The target is the bacterial ATP synthase subunit delta.

Target sequence: MANEQAAKRYAQAVMSLALEANALAAWRADLDDIASVLAESDAAPLLADGRIALETRLALLDRVLEVQPLALNLAKLLVSKGRSLDARTVAVAFNRMADAVEGIAHAEVTTAVDLAPEQAAVIERKLGEGLGKKVIVRATTDPAIIGGVVVKVGDHLVDGSVRTRLKQLRRELEGVR

Starting minibinder sequence: SAAEVLLEFLGLLDDLEEITDEDLEQFSDFAALIGRGNDTDAIRRARRYMALLRRRIREEEDQ

Co-folded model of the target and the binder:
């Protein structure tokens, strides 16, 4: 089974729990903590090591995670299923679903050179004005792209009203020093 | 608790090689029923469906 598909299943389950409890913010925070500990900390190799008794690995979670009880149980489930290293993918998928619930649009912006944080903020504001929503930009750099800036919102690269805003933004970025 | 049963349900979905739209719908319906004051009925319904999932997992293992 692909890691991305499993991560979506976990994120859907957590979204159901979070909506029922009206606890999106708490779950965002707890999933970030879970991802940090399970996948991105010095504990990650230990938690992923099947040669270490599962009971020992789960007991480590009791000592290092400070999250709501249900989130601790989710972390234990991820470790027991051998998916501890996928925890960041789960958190990202959950945050996408939560953003959709909160009316936040995500834009993937690819540029030929690194985008400064100030430029990303300008893009967020301009896209937000064009879309009528709060926009969060995820910037990536690909020197091989043609045209300097590629923007994808949801499944679309650009719609007509956004295209006009992007042409204006592109001119502004080319002139910003 | 109902939340613990939901996480058990998720663990069964993770054990299946192929899941269906119905499986996801049943999971979501159970989650929506939690907190409506009908947790006992919701848990019973979820456990009946989970028994079907356990059977499918065993069938996949026997292939």
């Amino acid at each position: 089974m692909a890691n991305e598909q499993a991560a979506k299943r976990y994120a859907q389950a957590v979204m159901s729990l979070a909506l029922e409890a009206n606890a999106l913010a708490a779950w965002r925070a707890d999933l970030d903590d879970i991802a940090s500990v399970l996948a991105e900390s010095d504990a990650a190799p230990l938690l992923a090591d099947g040669r270490i008794a599962l009971e020992t690995r789960l007991a480590l979670l009791d000592r290092v995670l400070e999250v709501q009880p249900l989130a601790l149980n989710l972390a234990k489930l991820l470790v027991s299923k051998g998916r501890s290293l996928d925890a960041r993918t789960v958190a990202v998928a959950f945050n996408r679903m939560a953003d959709a619930v909160e009316g936040i649009a995500h834009a993937e912006v690819t540029t030929a050179v690194d985008l400064a944080p100030e430029q990303a903020a300008v893009i967020e504001r301009k896209l937000g004005e064009g879309l009528g929503k709060k926009v969060i930009v995820r910037a990536t750099t690909d020197p091989a792209i043609i045209g300097g800036v590629v923007v994808k919102v949801g499944d679309h690269l650009v719609d007509g009203s956004v295209r006009t805003r992007l042409k204006q933004l592109r001119r502004e970025l080319e002139g910003v020093r | 608790s109902a939340a613990e049963v939901l996480l058990e349900f998720l663990g069964l979905l993770d054990d299946l090689e192929e899941i269906t739209d119905e499986d996801l719908e049943q999971f979501s319906d159970f989650a929506a029923l939690i907190g409506r004051g009908n947790d006992t009925d919701a848990i019973r319904r979820a456990r009946r469906y989970m028994a079907l999932l356990r059977r499918r997992i065993r069938e996949e293992e026997d292939q």

All structures here are computed models of the binder with its target, and the outcomes are predictions drawn from them, not measurements.

## Trial 1: L10K/D14W

Problem: In the binder's first helix, Leu10 rests against target Arg9, Tyr10, Ala13 and Leu77, while Asp14 hydrogen-bonds to target Tyr10 and forms a salt bridge with Arg83. What does L10K/D14W do?

Solution: The pair is predicted to destabilize the complex, so the starting design remains the parent sequence. No reliable binding arrangement emerges. Burying a charge and removing a salt bridge could each be responsible.

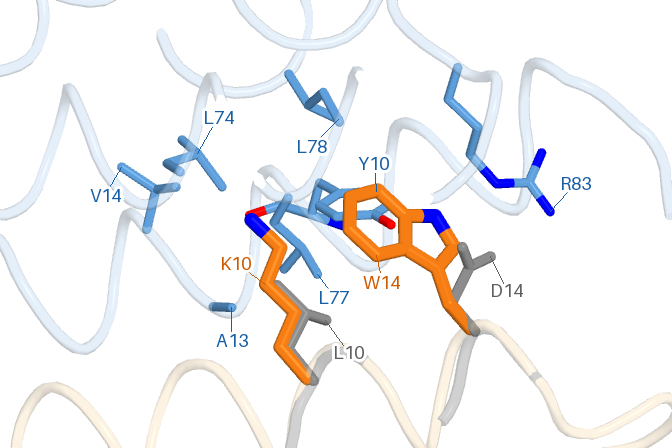
L10K/D14W is overlaid on the parent pose near target Tyr10, Leu77 and Arg83, with old side chains gray, new ones orange and target residues blue. The close-ups each come from a single predicted structure, whose polar contacts are dashed; the text goes by what most predictions agree on, which may be fewer bonds.

## Trial 2: I19V

Problem: Ile19, in the loop after the binder's first helix, touches target Arg9. Does trimming one carbon with I19V matter?

Solution: The modelled interface improves greatly, and I19V enters the parent sequence. Val19 makes no consistent contact with the target, so the contacts do not explain the gain.

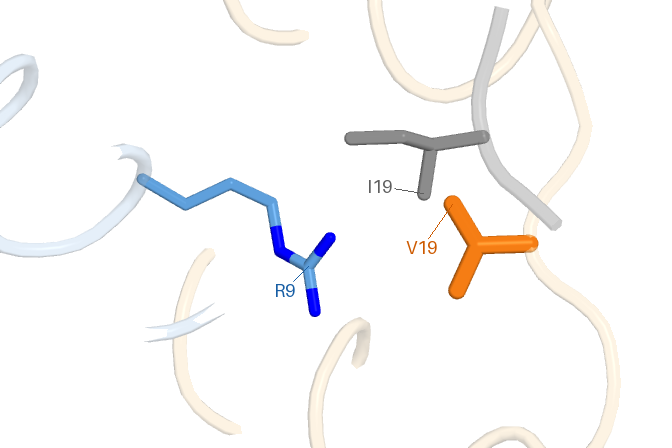
I19V is shown beside target Arg9.

## Trial 3: G35A

Problem: Gly35, in the binder's second helix, grazes target Glu20. What comes of adding a methyl group with G35A?

Solution: The variant is predicted to bind worse and is set aside. Ala35 brushes target Glu20 just as lightly. Alanine usually suits helices better than glycine, and the contacts leave this loss unexplained.

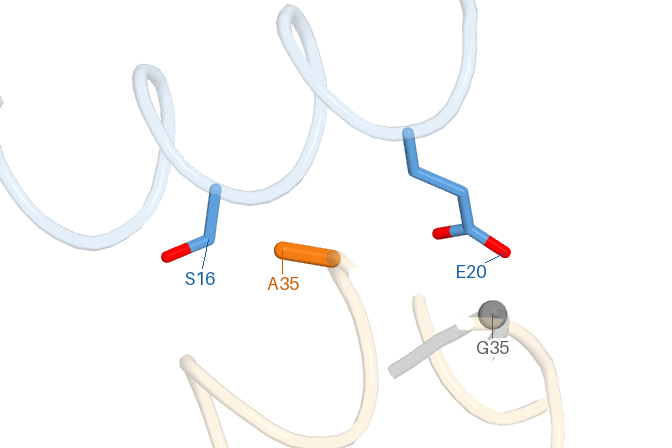
G35A appears near target Ser16 and Glu20, with the parent overlaid on the variant's pose.

## Trial 4: D14Q

Problem: Binder Asp14 hydrogen-bonds to target Tyr10, lies against Lys81 and pairs with Arg83. How does the polar but neutral replacement D14Q fare?

Solution: It is predicted to destabilize the complex severely, so Asp14 stays. The binder can no longer be placed with confidence. Glutamine can form hydrogen bonds but not salt bridges, which suggests that this basic patch needs a negative charge.

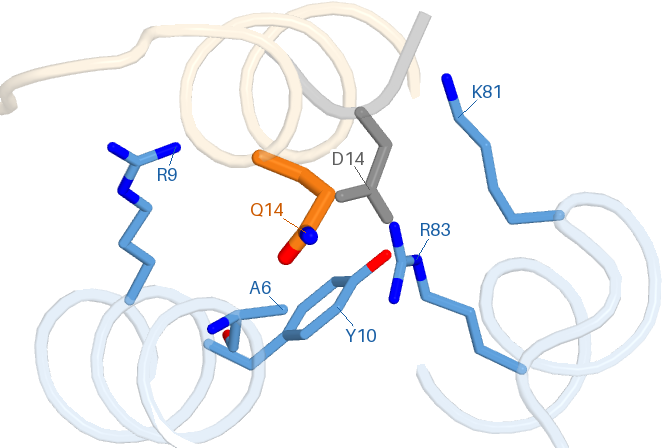
D14Q is shown with target Tyr10, Lys81 and Arg83.

## Trial 5: L6K/L7T

Problem: On the binder's first helix, Leu6 meets target Ala13 and Leu17, and Leu7 meets target Leu70 and Asn73. What follows from L6K/L7T?

Solution: The modelled interface deteriorates sharply, and both leucines stay. The variant has no well-defined pose. Lysine and threonine probably cover this largely nonpolar surface poorly, though their effects cannot be separated.

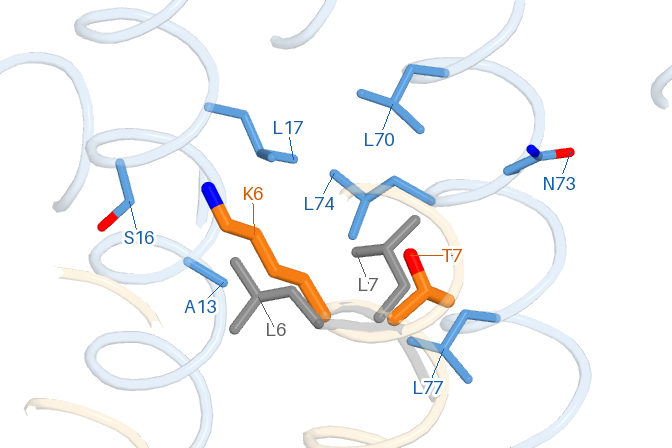
L6K/L7T is overlaid on the parent pose near target Ala13, Leu17, Leu70 and Asn73.

## Trial 6: G11A

Problem: Gly11, in the binder's first helix, hydrogen-bonds to target Lys81 through its backbone. What happens when G11A gives it a side chain?

Solution: The mutation is predicted to destabilize the complex and is dropped. The hydrogen bond disappears, and Ala11 only skims target Leu77 and Lys81. Glycine may let the helix approach more closely than even a methyl group allows.

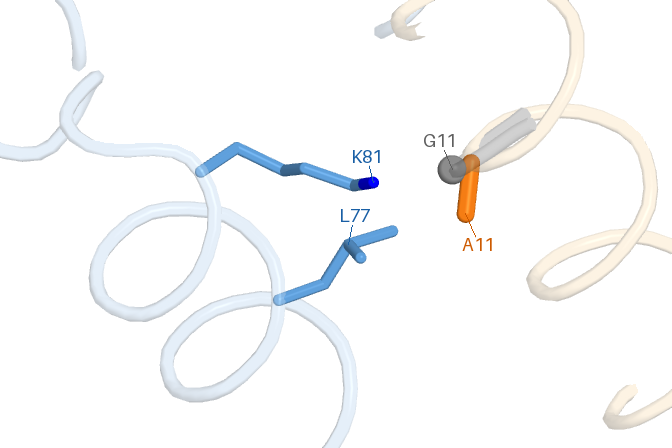
G11A is shown beside target Leu77 and Lys81.

## Trial 7: L10E/D14S

Problem: Binder Leu10 contacts target Arg9, Tyr10 and Leu77, while binder Asp14 engages target Tyr10, Lys81 and Arg83. What if L10E/D14S moves the negative charge back one helical turn?

Solution: This variant is predicted to bind far worse, leaving the parent sequence unchanged. Its position on the target is uncertain. Glutamate may be costly to bury despite the nearby target Arg9, and serine cannot replace the salt bridge.

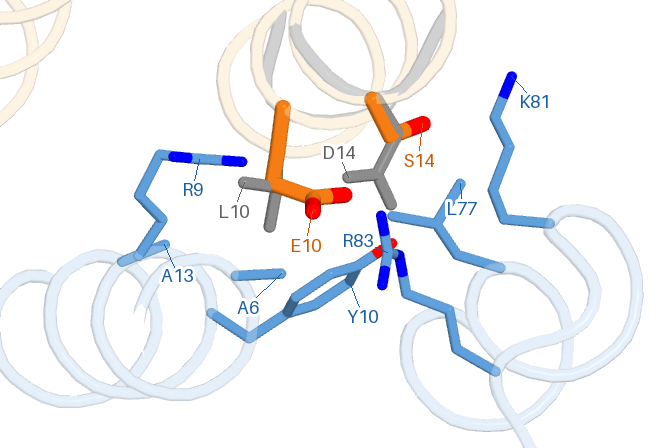
L10E/D14S is overlaid on the parent pose near target Arg9, Tyr10, Leu77 and Arg83.

## Trial 8: L10V/G35R

Problem: Binder Leu10 lies against target Arg9, Tyr10 and Leu77, and binder Gly35 hardly reaches target Glu20. How does shrinking one and enlarging the other with L10V/G35R turn out?

Solution: The pair is predicted to stabilize the complex greatly, and both mutations join I19V in the parent sequence. Val10 keeps target Arg9 and Tyr10 and trades Leu77 for Ala13, while Arg35 reaches target Ser16 and Leu19.

Elsewhere, binder Leu7 shifts from target Asn73 to Leu17, binder Asp15 settles against target Lys81, and the backbone of binder Ala31 hydrogen-bonds to target Ser16. Both helices may be seated better, but this trial alone cannot credit either mutation.

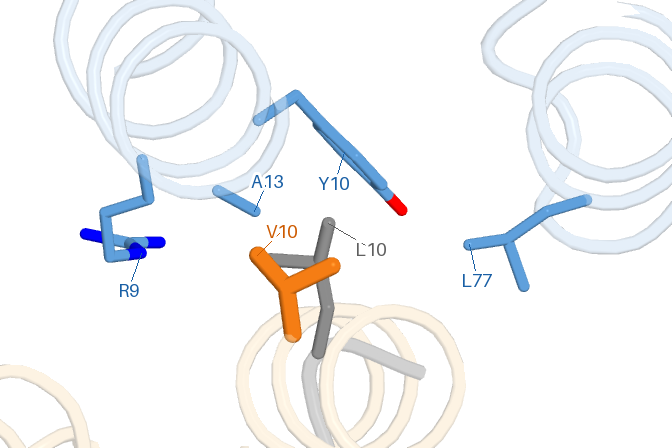
L10V is shown among target Arg9, Tyr10, Ala13 and Leu77.

## Trial 9: G11A/N38E

Problem: Binder Gly11 now lightly touches target Tyr10, Leu77 and Lys81, while Asn38, in a binder loop, has no regular target partner. What is the effect of G11A/N38E?

Solution: The modelled interface deteriorates markedly, and neither mutation is kept. Ala11 makes the same faint contacts, Glu38 finds no partner, and binder Ala3 gains target Leu17. These contacts do not explain the drop, although G11A was also unfavorable alone.

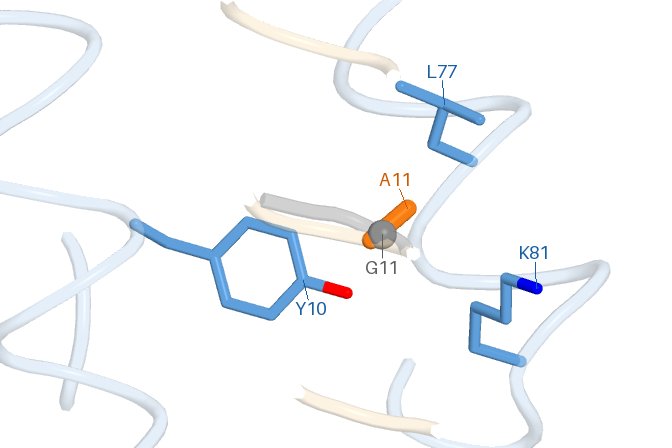
G11A is shown with target Tyr10, Leu77 and Lys81.

## Trial 10: L7Y/G11L

Problem: Binder Leu7 rests on target Leu17, and one turn along, Gly11 skims target Tyr10, Leu77 and Lys81. What does the added bulk of L7Y/G11L bring?

Solution: The variant is predicted to bind much worse and is discarded. It has no dependable pose to inspect, but the larger side chains plausibly hold the first helix away from the target.

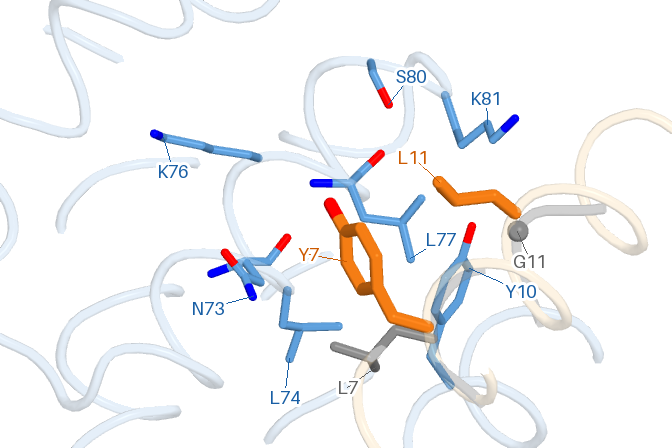
L7Y/G11L is overlaid on the parent pose near target Tyr10, Asn73, Leu77 and Lys81.

## Trial 11: V10L

Problem: Binder Val10 touches target Arg9, Tyr10 and Ala13. What happens if V10L restores leucine while binder Arg35 remains?

Solution: The reversal is predicted to destabilize the complex, so Val10 stays. Leu10 returns from target Ala13 to Leu77, and binder Leu7 returns from target Leu17 to Asn73. This isolates a benefit of valine, whose shorter side chain may let the helix sit more favorably.

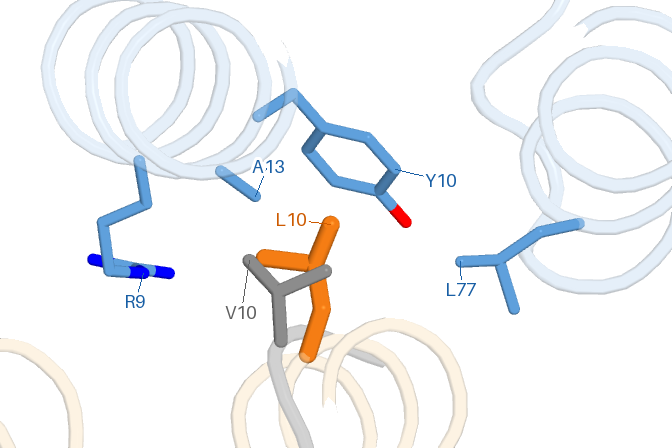
V10L is shown among target Arg9, Tyr10, Ala13 and Leu77.

## Trial 12: A3I/F27Y

Problem: Ala3, early in the binder's first helix, contacts target Leu70, and Phe27, in the second, lies over target Gln12 and Ala13. How does A3I/F27Y fare?

Solution: The modelled interface deteriorates badly, and the parent sequence stands. No convincing placement is found. Isoleucine may crowd a site suited to alanine, or the tyrosine hydroxyl may be buried without a partner.

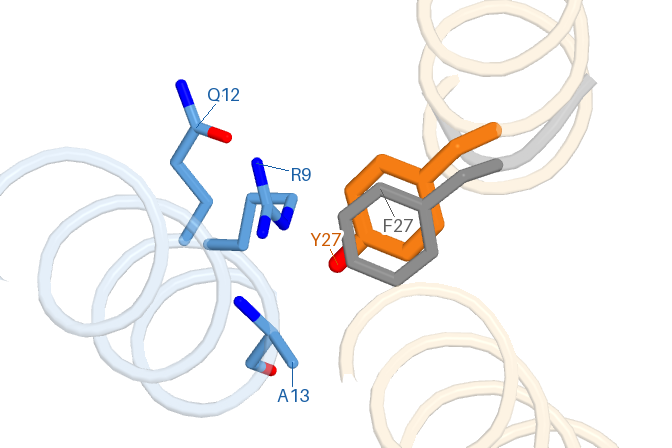
F27Y is shown beside target Arg9, Gln12 and Ala13.

## Trial 13: L7Q/G11I

Problem: Binder Leu7 makes a nonpolar contact with target Leu17, and binder Gly11 brushes target Tyr10, Leu77 and Lys81. What results from L7Q/G11I?

Solution: Together they are predicted to destabilize the complex strongly, and neither is retained. With the binding geometry unresolved, the likely causes are a polar amide facing leucine, a branched side chain where there is little room, or both.

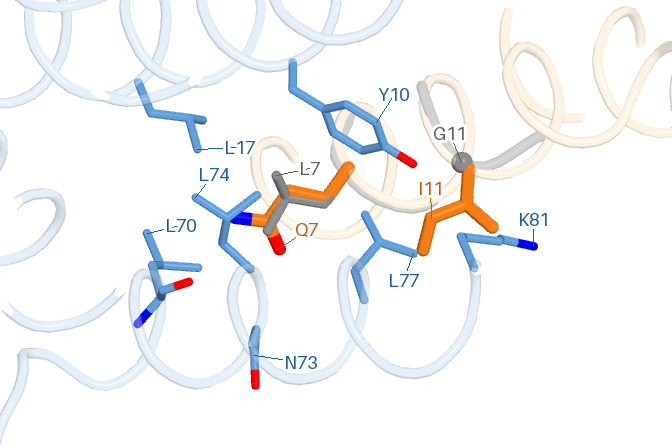
L7Q/G11I is overlaid on the parent pose near target Tyr10, Leu17, Leu77 and Lys81.

## Trial 14: V10I

Problem: Binder Val10 sits against target Arg9, Tyr10 and Ala13. V10I keeps its branching next to the backbone and adds one carbon. What does that change?

Solution: The binder is predicted to bind far worse, so valine remains. Ile10 loses target Ala13, binder Asp15 loses its packing against target Lys81, and binder Arg35 leaves target Ser16. Since leucine also trails valine, the site appears to select for size as well as hydrophobicity.

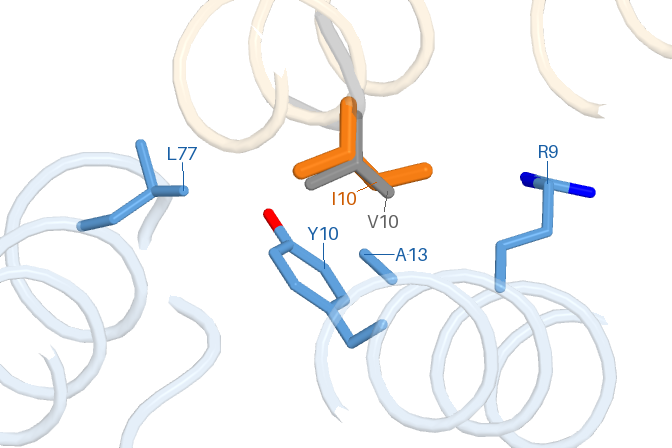
V10I is shown among target Arg9, Tyr10, Ala13 and Leu77.

## Trial 15: G11F/D15E

Problem: In the binder's first helix, Gly11 grazes target Tyr10, Leu77 and Lys81, and Asp15 forms a salt bridge with that lysine. What does G11F/D15E do?

Solution: The modelled interface deteriorates steeply, and the pair is rejected. The variant cannot be positioned reliably. Glutamate preserves the charge, so crowding by the phenyl ring is the likelier cause, though it is not tested alone.

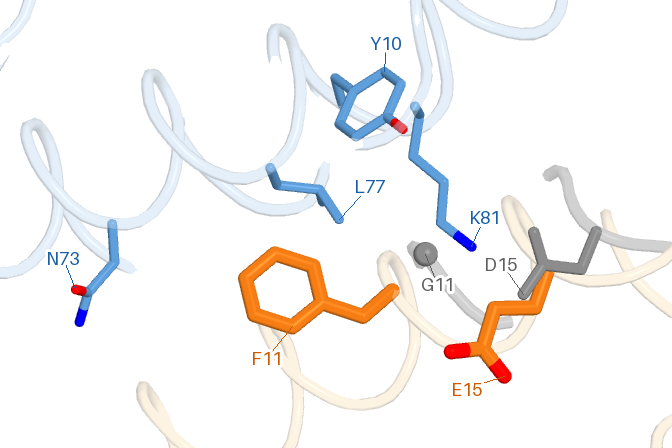
G11F/D15E is shown near target Tyr10, Leu77 and Lys81.

## Trial 16: A3L/G11D

Problem: Binder Ala3 touches target Leu70, while binder Gly11 lies just within reach of target Tyr10, Leu77 and Lys81. How does A3L/G11D, adding nonpolar surface and an acid, turn out?

Solution: It is predicted to bind much worse and is not carried forward. No clear pose results. Any attraction to target Lys81 may be outweighed by squeezing aspartate into a tight space, and the new leucine may also be too large.

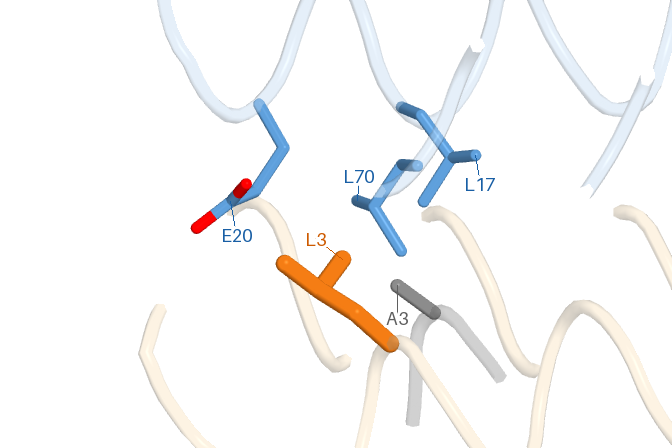
A3L is shown beside target Leu17, Glu20 and Leu70.

## Trial 17: D15E/V19R

Problem: Binder Asp15 lies against target Lys81 in a salt bridge, and binder Val19 faintly touches target Arg9. What follows from D15E/V19R?

Solution: Predicted binding is essentially unchanged, and the parent sequence stays. Glu15 keeps the salt bridge without the packing, Arg19 contacts target Arg9 despite their like charges, and binder Ala3 gains target Leu17. Both positions may be tolerant, or gains and losses may cancel.

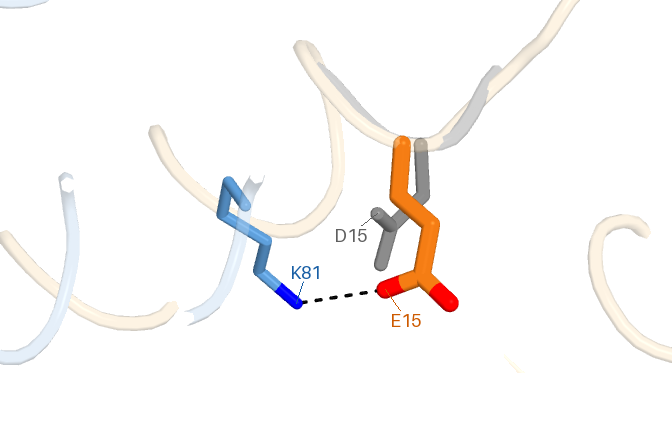
D15E is shown with target Lys81.

## Trial 18: L24E/R35G

Problem: On the binder's second helix, Leu24 leans on target Arg9, and Arg35 on target Ser16 and Leu19. What is the net effect of L24E/R35G?

Solution: The modelled interface improves, and both mutations enter the parent sequence. Glu24 forms a salt bridge with target Arg9, while Gly35 only skims target Ser16, Leu19 and Glu20. Binder Val19 and Phe27 also close onto target Arg9, and binder Val10 loses target Ala13. The new charge pair plausibly outweighs the lost packing, but neither mutation is isolated.

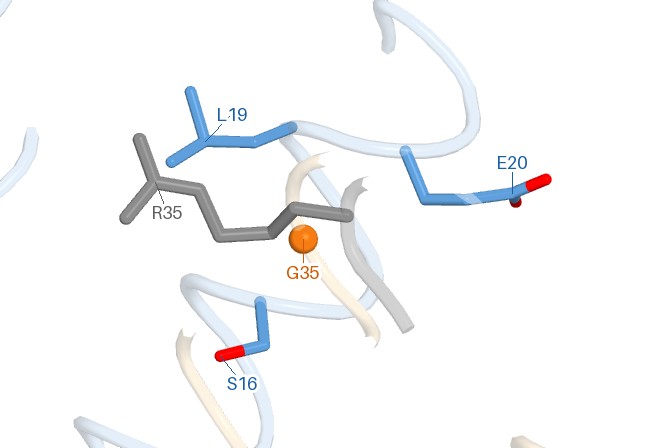
R35G is shown near target Ser16, Leu19 and Glu20.

## Trial 19: E24D/G35F

Problem: Binder Glu24 pairs with target Arg9, and binder Gly35 brushes target Ser16, Leu19 and Glu20. What happens when E24D/G35F shortens the acid and adds a ring?

Solution: The pair is predicted to destabilize the complex and is not adopted. Asp24 keeps the salt bridge and Phe35 rests on target Leu19, so the contacts offer no clear reason for the loss.

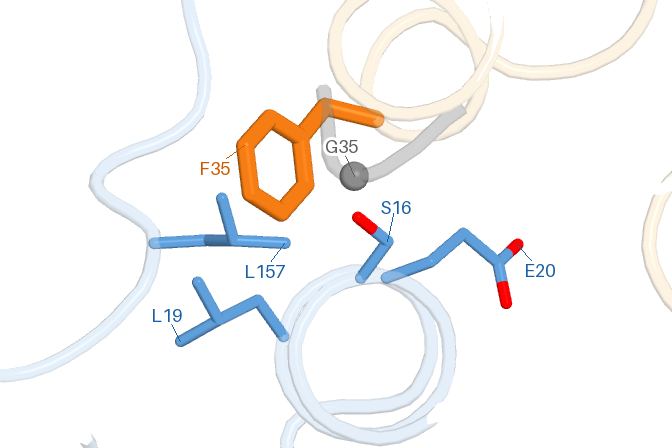
G35F is shown near target Ser16, Leu19, Glu20 and Leu157.

## What the target wants

The best design is the parent sequence from trial 18. It differs from the start by L10V/I19V/L24E, has a confidently modelled interface, and is predicted to bind far better.

Final sequence: SAAEVLLEFVGLLDDLEEVTDEDEEQFSDFAALIGRGNDTDAIRRARRYMALLRRRIREEEDQ

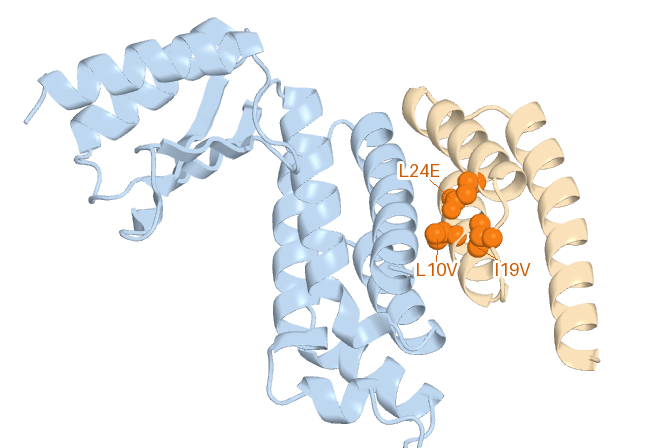
The final complex shows the target in pale blue and the binder in pale orange, with the L10V/I19V/L24E side chains as orange spheres.

The predictions favor a closely fitted nonpolar face on the binder's first helix: Ala3 against target Leu70, Leu6 and Leu7 against target Leu17, and Val10 against target Arg9 and Tyr10. At binder position 10, valine outperforms both leucine and isoleucine. Position 11 is best left as glycine, since every variant with a side chain there is predicted to bind worse. Support for binder positions 3, 6 and 7 comes only from paired mutations.

Around that face, the predictions favor acids opposite the target's basic residues. Binder Asp14, which engages target Tyr10 and Arg83, has the clearest support, while Asp15 pairs with target Lys81 and Glu24 with target Arg9. Binder Leu13, Val19 and Phe27 also surround that arginine, with valine preferred to isoleucine in the loop. On the binder's second helix, Phe27 additionally covers target Gln12 and Ala13, Ser28 hydrogen-bonds to target Gln12, and the Ala31 backbone hydrogen-bonds to target Ser16. Binder position 35 needs no side chain in this design.

The changes to avoid, according to these models, are neutralizing binder Asp14, putting polar or charged groups on the nonpolar face, and adding bulk where the first helix lies close to the target.